# Side-chain swaps in a nanobody against death-on-curing protein

Target, the death-on-curing protein from Eubacteriales: MIVLSTQKVMQLHRFLMQETGGLDGLRDEGLFDSAVQGPFATFGGQELYPSIEEKAAKLGVTLTKNHAFLDGNKRIGAYALLIFLDVNGVAMEYSDADLISLGLGMADGTLDYEDVMGWIHKHKTGELSQPDPT

Starting nanobody, numbered sequentially along the chain: EVQLVESGGGVVQPGGSLRLSCAASGFTSDDLFLYWYRQAAGIERELIASILGGRITTYVDSVKGRFTISRDNSENTMYLQMNSLRAEDTGLYYCATSVTVNGRNVTVWGQGTLVTVSS

Predicted starting complex, target first:
């Protein structure tokens, strides 16, 4: 499984802000670390989010809702979700409007974790060839 | 160490097409974000397209609809398909990626491939 490190998510956010002119930087580093690590949380030695899709949904929702960045919180949440799915062999199909609605819905609370799981299943088209478990 | 080598540049007439390639070596699991930049004479290097992971793409407005970035998962190669080329597209084209070196994020650049659009 390929994991988006905190450094990689910061790279992504900086890139997204450069592209659209948003403010770079974190508002709250603790909330940021919590959002990136949350998908990999365990209880009693068991993963709380065992599947790739569950981890992606948790990552996207938490990155968006924790509001850890000065700007671009909905965009970083949507892109991190999609990139995590893509690099782990989950193929997706969606329009620009679908992506915007996902980010807005996570940010304004109209899409919770279960709704985002539904969104992932609705837009999943298949598996990419042989995902790398490392 | 990550190394990037561009190819496919050349001379083309306005309205023409070129396909640029970026061959990558030394990739690790941290090679998720690949970019195309261009530099015209007297202008700073500018981002024009990105591929984030395998299939997630972004473009600046000046190339949207004309350029398509892609990546072949099996070849460690990124492409830029350039259609409907214009004189203002003339310049040196670079591929780039971000890597982590000693805990710091560093941009790795290729050597560049020249695209000349002239009648």
């Amino acid at each position: 499984m390929i994991v988006l490190s905190t450094q990689k998510v910061m790279q992504l956010h900086r890139f997204l802000m450069q592209e659209t002119g948003g403010l770079d930087g974190l508002r709250d580093e603790g909330l940021f670390d919590s959002a990136v690590q949350g998908p990999f949380a365990t209880f009693g030695g068991q993963e709380l989010y065992p599947s790739i899709e569950e981890k992606a949904a948790k990552l996207g929702v938490t990155l968006t809702k924790n509001h850890a960045f000065l700007d671009g919180n909905k965009r970083i949440g949507a892109y991190a979700l999609l990139i995590f799915l893509d690099v782990n062999g989950v193929a997706m199909e969606y329009s620009d409007a679908d992506l915007i609605s996902l980010g807005l819905g996570m940010a304004d609370g109209t899409l919770d974790y279960e709704d985002v799981m539904g969104w992932i299943h609705k837009h999943k088209t298949g598996e990419l060839s042989q995902p790398d478990p490392t | 160490e990550v190394q990037l080598v561009e190819s496919g540049g050349g001379v083309v007439q306005p309205g023409g097409s070129l396909r640029l390639s970026c061959a990558a070596s030394g990739f690790t699991s941290d090679d998720l974000f690949l970019y195309w930049y261009r530099q015209a004479a007297g202008i700073e290097r500018e981002l024009i397209a990105s591929i984030l992971g395998g299939r997630i793409t972004t473009y600046v407005d000046s190339v949207k609809g004309r350029f398509t970035i892609s990546r072949d998962n099996s070849e460690n190669t990124m492409y830029l398909q350039m259609n409907s080329l214009r004189a203002e597209d003339t310049g040196l084209y670079y591929c780039a990626t971000s890597v982590t070196v000693n805990g710091r994020n560093v941009t790795v650049w290729g050597q560049g491939t020249l695209v000349t659009v002239s009648s």

All structures and binding effects described here are model predictions, and experiments might show something different.

## p.Ser29Gly, p.Ser50Asn and p.Val99Asp

Predicted affinity falls sharply relative to the starting nanobody, which remains the parent. In the parent, Ser50 of the CDR2 binding loop rests against Phe15 on a target helix, while Ser29 (CDR1) and Val99 (CDR3) only graze target Ile2 and Gln11, respectively. The variant cannot be placed reliably, so its contacts are unknown. A larger polar group may fit poorly beside Phe15, but added flexibility or charge in the loops could also matter.

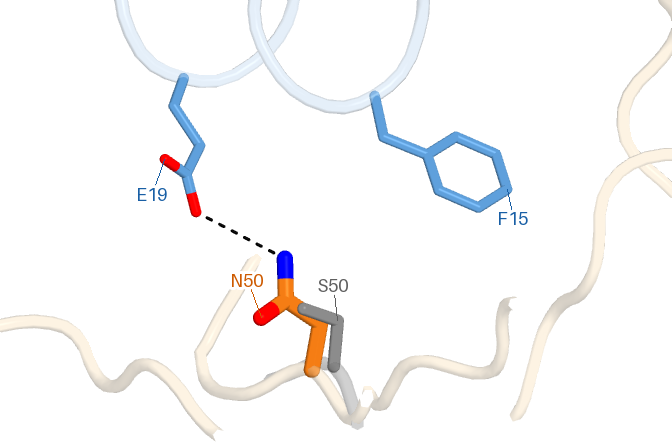
Binder p.Ser50Asn beside target Phe15 and Glu19, with the old side chain gray, the new one orange and target residues blue. These views use one predicted model apiece and draw its polar contacts as dashes; some don't hold up in repeat predictions, and the text doesn't count them.

## p.Thr58His and p.Asn105Gln

This pair is computed to be about neutral, and the parent is kept. In CDR2, Thr58 touches target Phe15 and hydrogen-bonds to Glu19, whereas histidine lies against target Tyr79 and bonds to it instead. In CDR3, Gln105 loses asparagine's hydrogen bond to target Gln11 but still touches that residue and reaches Arg14. Gains and losses plausibly cancel.

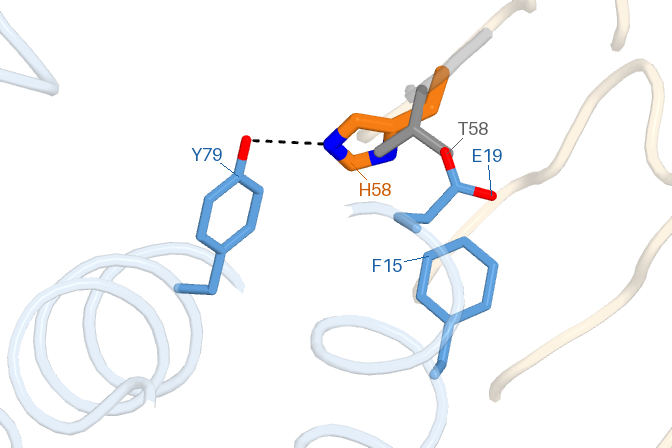
Binder p.Thr58His with target Phe15, Glu19 and Tyr79.

## p.Tyr35Phe, p.Ser50Ile and p.Thr58Gln

The combination is computed to be strongly unfavorable and is dropped. All three parent residues, Tyr35 in CDR1 and Ser50 and Thr58 in CDR2, meet target Phe15. Removing a hydroxyl and enlarging two neighbors may distort the seat for that ring, although no dependable complex emerges to confirm it.

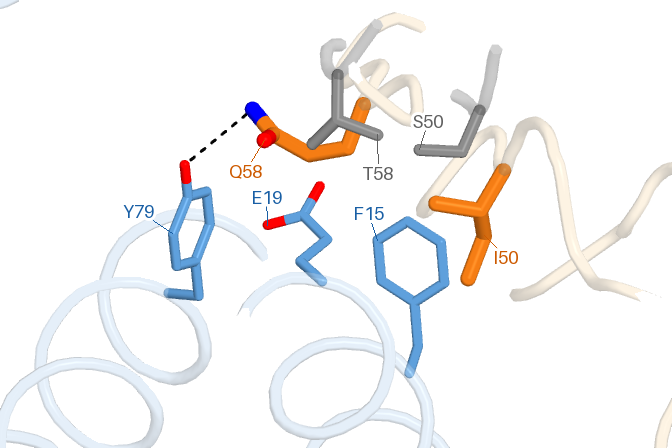
Binder p.Thr58Gln and p.Ser50Ile near target Phe15, Glu19 and Tyr79.

## p.Phe33Asp and p.Gly103Asn

Predicted affinity falls steeply, so the parent stays. Its Phe33 (CDR1) nestles among target Lys8, Gln11, Leu12 and Ile83, and Gly103 (CDR3) makes a backbone hydrogen bond to target Gln7. The variant's position is uncertain. Burying a carboxylate in place of an aromatic ring is probably costly, though losing glycine's backbone freedom may contribute.

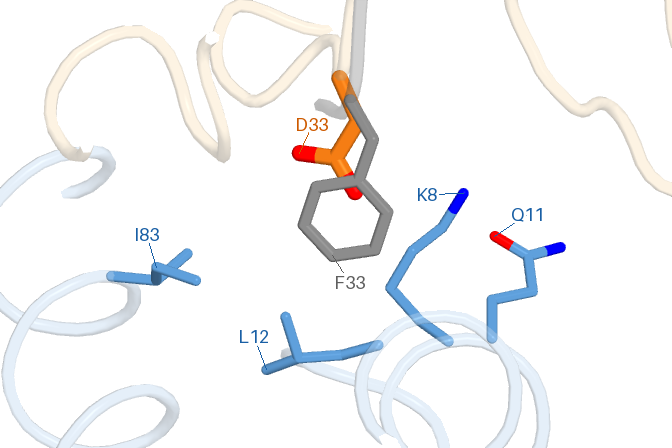
Binder p.Phe33Asp, overlaid on the parent's pose, with target Lys8, Gln11, Leu12 and Ile83.

## p.Gly53Val and p.Tyr59Ser

These CDR2 swaps are computed to be highly unfavorable together, and neither is kept. In the parent, Gly53 only brushes target Asp86 and Val87, and Tyr59 scarcely reaches target Glu19. Such slight contacts do not explain the result, and the variant has no trustworthy binding geometry. A change in loop shape is one possibility.

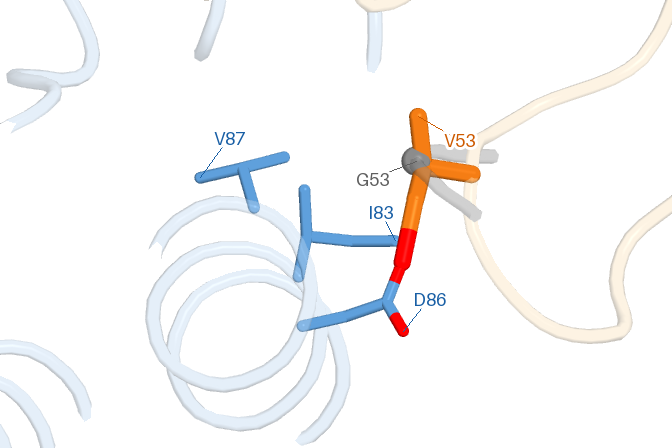
Binder p.Gly53Val beside target Ile83, Asp86 and Val87.

## p.Ser50Phe and p.Asn105Gln

A large fall in predicted affinity leaves the parent in place. Binder Ser50 adjoins target Phe15 and binder Asn105 hydrogen-bonds to target Gln11, but their replacements cannot be located with confidence. Because Gln105 is tolerated alongside His58, suspicion rests on Phe50, whose ring may crowd a space suited to serine.

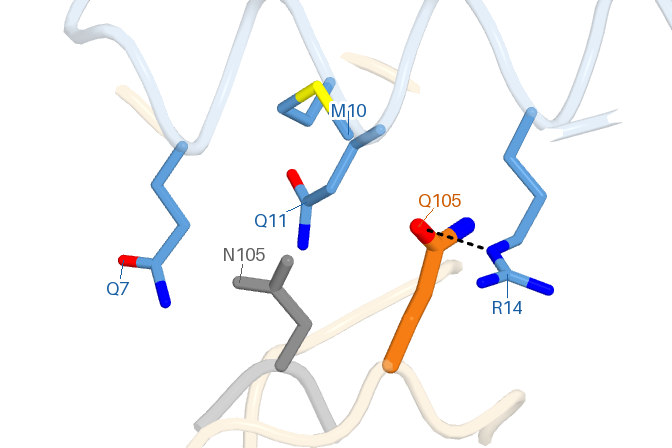
Binder p.Asn105Gln with target Gln7, Met10, Gln11 and Arg14.

## p.Leu32Gln, p.Tyr35Val and p.Asn105Thr

This variant is computed to be markedly unfavorable and is set aside. In the parent's CDR1, Leu32 makes nonpolar contact with target Ile2 and Val87, and Tyr35 meets target Phe15. The swaps make the first polar, shrink the second and remove the CDR3 amide that bonds to target Gln11. Without a credible complex, any of these could be responsible.

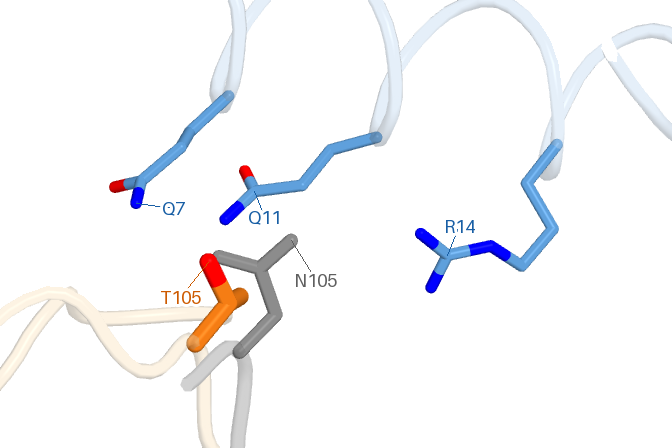
Binder p.Asn105Thr, superimposed on the parent's pose, with target Gln7, Gln11 and Arg14.

## p.Ser50Pro, p.Leu52Trp and p.Gly53Ser

Predicted affinity falls far below that of the parent, which is retained. Binder Ser50 and Leu52 flank target Phe15, with Leu52 also reaching target Ile83 and binder Gly53 lying at the fringe. No clear binding mode survives. Proline could disturb the backbone, tryptophan could overfill leucine's space, and serine could restrict the CDR2 turn.

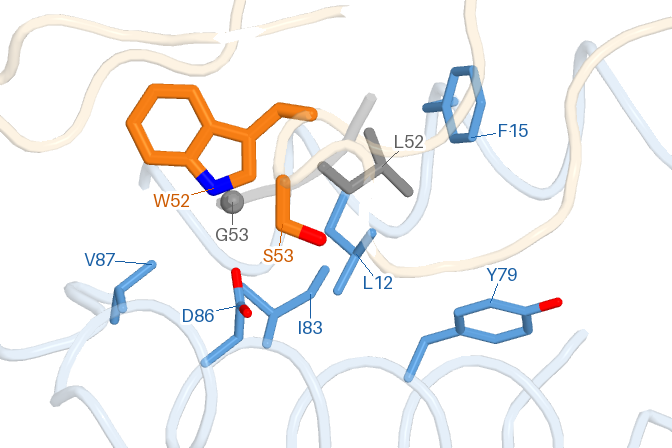
Binder p.Leu52Trp and p.Gly53Ser among target Leu12, Phe15, Tyr79, Ile83, Asp86 and Val87.

## p.Phe33Val and p.Ser50Tyr

Together the swaps are computed to be very unfavorable, and both are discarded. Valine is hydrophobic but probably too short to span target Lys8, Gln11, Leu12 and Ile83 as binder Phe33 does. Tyrosine, conversely, adds bulk where a small serine meets target Phe15. Both explanations are tentative because the variant's placement is unresolved.

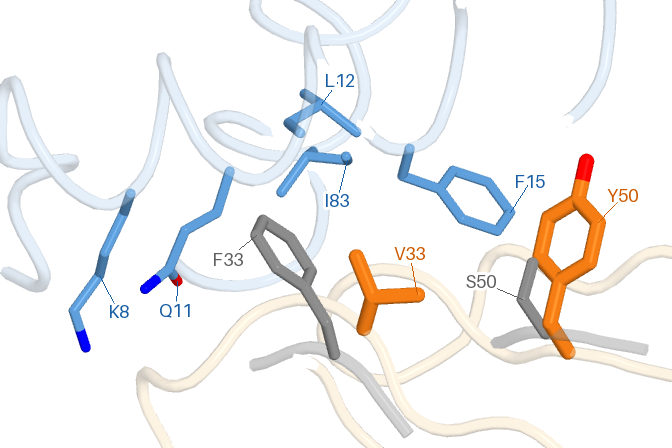
Binder p.Phe33Val and p.Ser50Tyr with target Lys8, Gln11, Leu12, Phe15 and Ile83.

## p.Ser29Arg, p.Tyr59Phe and p.Ser98Arg

Predicted affinity falls heavily, and the parent stands. Its Ser98 (CDR3) sits against target Gln11, while its Ser29 and Tyr59 are peripheral. A long, charged arginine may not fit at position 98, but the variant yields no reliable structure and the three effects cannot be separated.

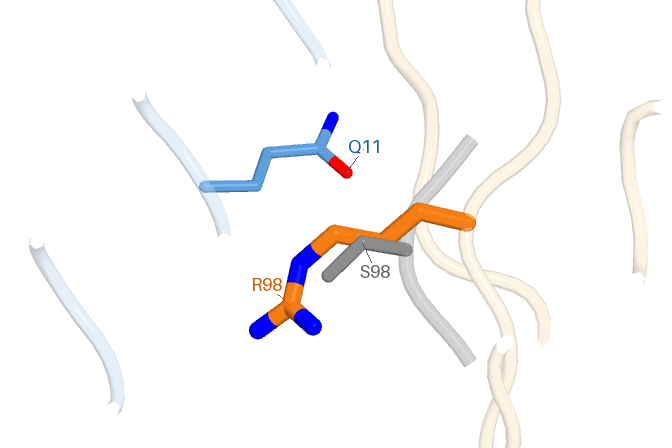
Binder p.Ser98Arg beside target Gln11.

## p.Ile56Gly and p.Tyr59Arg

The computed effect is strongly unfavorable, so neither swap carries forward. Ile56 in CDR2 covers a helical patch formed by target Tyr79, Leu82 and Ile83. Glycine would remove that hydrophobic cover and loosen the loop. Binder Arg59 might complement nearby target Glu19, but no convincing arrangement appears to support such a pairing.

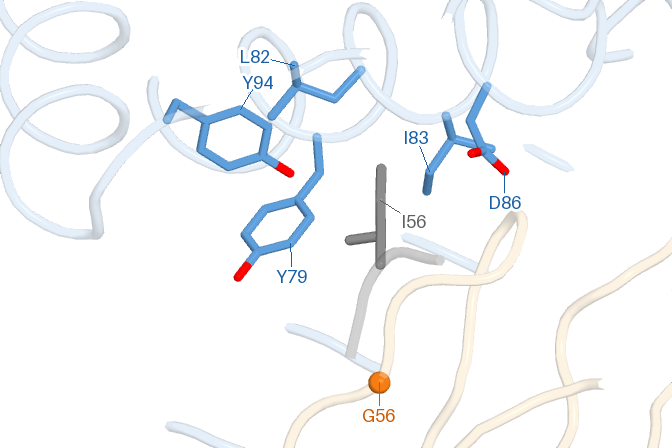
Binder p.Ile56Gly, overlaid on the parent's pose, with target Tyr79, Leu82, Ile83, Asp86 and Tyr94.

## p.Ser50Asn, p.Arg55Asn and p.Gly103Ala

Predicted affinity falls by a wide margin, leaving the parent unchanged. Its Arg55 (CDR2) leans on target Leu128 and makes a backbone hydrogen bond to Asp86, while its Ser50 and Gly103 engage target Phe15 and Gln7. The new contacts are indeterminate. Shorter reach at 55, crowding at 50 and a stiffer backbone at 103 are all possible causes.

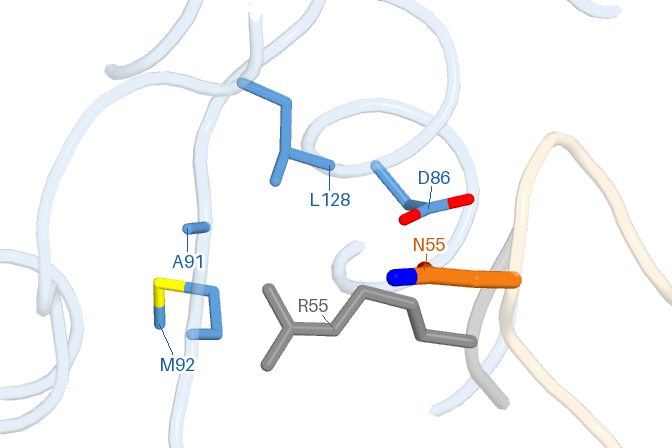
Binder p.Arg55Asn with target Asp86, Ala91, Met92 and Leu128.

## p.Asp30Tyr and p.Gly54Phe

Predicted affinity rises sharply, and this variant becomes the parent. Phe54 in CDR2 keeps glycine's backbone hydrogen bond to target Asp86 and lays its ring on target Ile2 and Val87. Binder Arg55 engages Asp86 more fully, and framework Leu47 reaches target Glu19. In exchange, binder Ile56 leaves target Tyr79 and binder Thr58 leaves target Phe15.

Tyr30 in CDR1 loses aspartate's backbone hydrogen bond to target Lys8 and finds no lasting partner. Covering nonpolar surface with Phe54 is therefore the likelier source of the gain, although neither swap is tested alone.

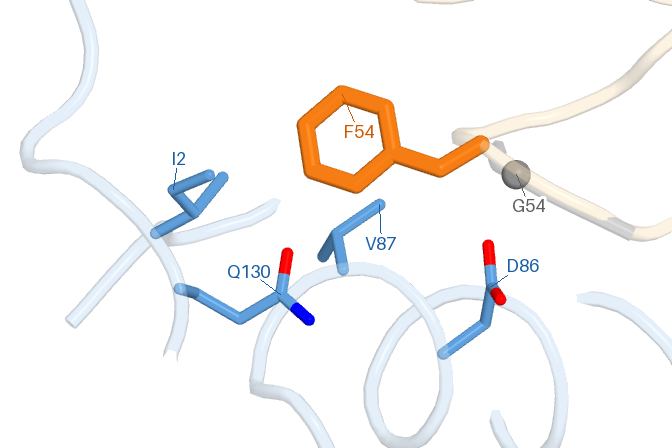
Binder p.Gly54Phe with target Ile2, Asp86, Val87 and Gln130.

## p.Tyr30Asp, p.Asp31Asn and p.Ser98Ala

The trio is computed to be favorable and gives the new parent. Restored Asp30 touches target Lys8 and regains its backbone hydrogen bond there. Neighboring Asn31 gives up aspartate's salt bridge to that lysine and now hardly reaches it, while binder Leu32 gains contact with it. In CDR3, Ala98 meets target Gln11 as serine does, and Asn105 gains a backbone hydrogen bond to target Arg14. The added contacts may outweigh the salt bridge, since ion pairs exposed to water often contribute little, but no single swap can be credited.

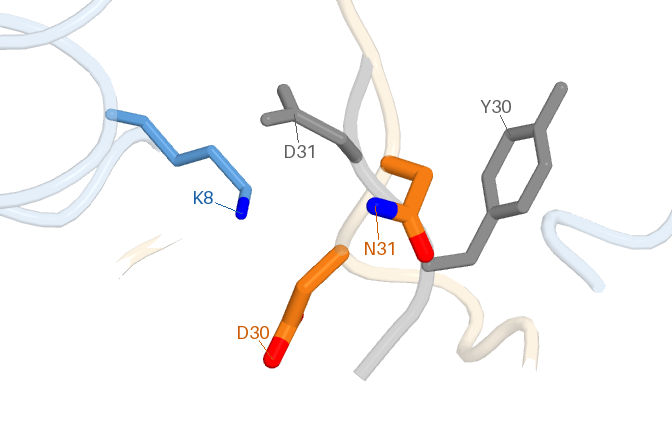
Binder p.Tyr30Asp and p.Asp31Asn near target Lys8, with the old binder overlaid on the new pose.

## p.Ser29Tyr and p.Asn105Asp

Predicted affinity falls, and the parent is kept. In this parent, Ser29 touches Pro133 in a target loop, whereas tyrosine holds no stable contact. Binder Asp105 stays against target Gln11 but loses asparagine's contact and backbone hydrogen bond with target Arg14, despite carrying a complementary charge. Either loss could account for the decline.

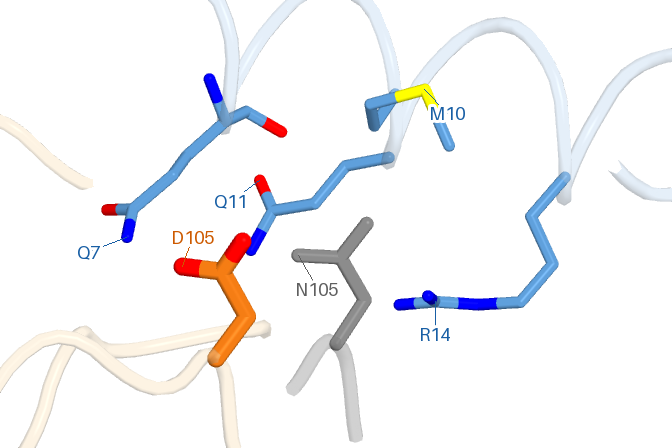
Binder p.Asn105Asp with target Gln7, Met10, Gln11 and Arg14.

## The design carrying p.Asp31Asn, p.Gly54Phe and p.Ser98Ala

The best design overall: EVQLVESGGGVVQPGGSLRLSCAASGFTSDNLFLYWYRQAAGIERELIASILGFRITTYVDSVKGRFTISRDNSENTMYLQMNSLRAEDTGLYYCATAVTVNGRNVTVWGQGTLVTVSS

Its predicted affinity is far above that of the starting nanobody, and its interface is modelled with confidence. Here binder Phe54 also reaches target Pro131 and Pro133, and binder Arg55 forms a salt bridge with target Asp86.

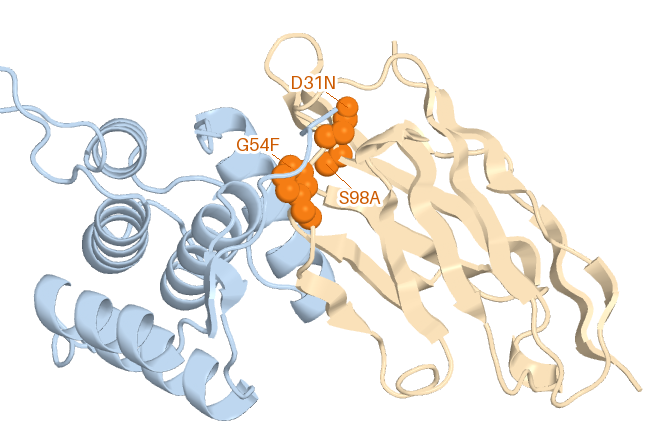
The whole complex, with the target pale blue, the binder pale orange and side chains that differ from the start as orange spheres.

## What this target wants from a binder

The predictions favor a hydrophobic center against the target's helices. Binder Tyr35, Leu47, a small Ser50 and Leu52 surround target Phe15, aromatic Phe33 lies on target Lys8, Gln11 and Leu12, and aliphatic Leu32 and Ile56 cover target Val87, Leu82 and Ile83 between them. An aromatic ring at binder position 54, extending this surface toward target Ile2, accompanies the largest predicted gain.

Around that center, the favored design pairs binder Asp30 with target Lys8, Arg55 with target Asp86, Thr100 with target Gln11 and neutral Asn105 with target Arg14, and it keeps position 98 small. The salt bridge from binder position 31 appears dispensable.

The predictions argue against replacing binder Ser50 with anything larger, stripping hydrophobic bulk from positions 32, 33, 35 or 56, or adding side chains at Gly53 and Gly103. Each of these cautions is inferred from swaps made in combination.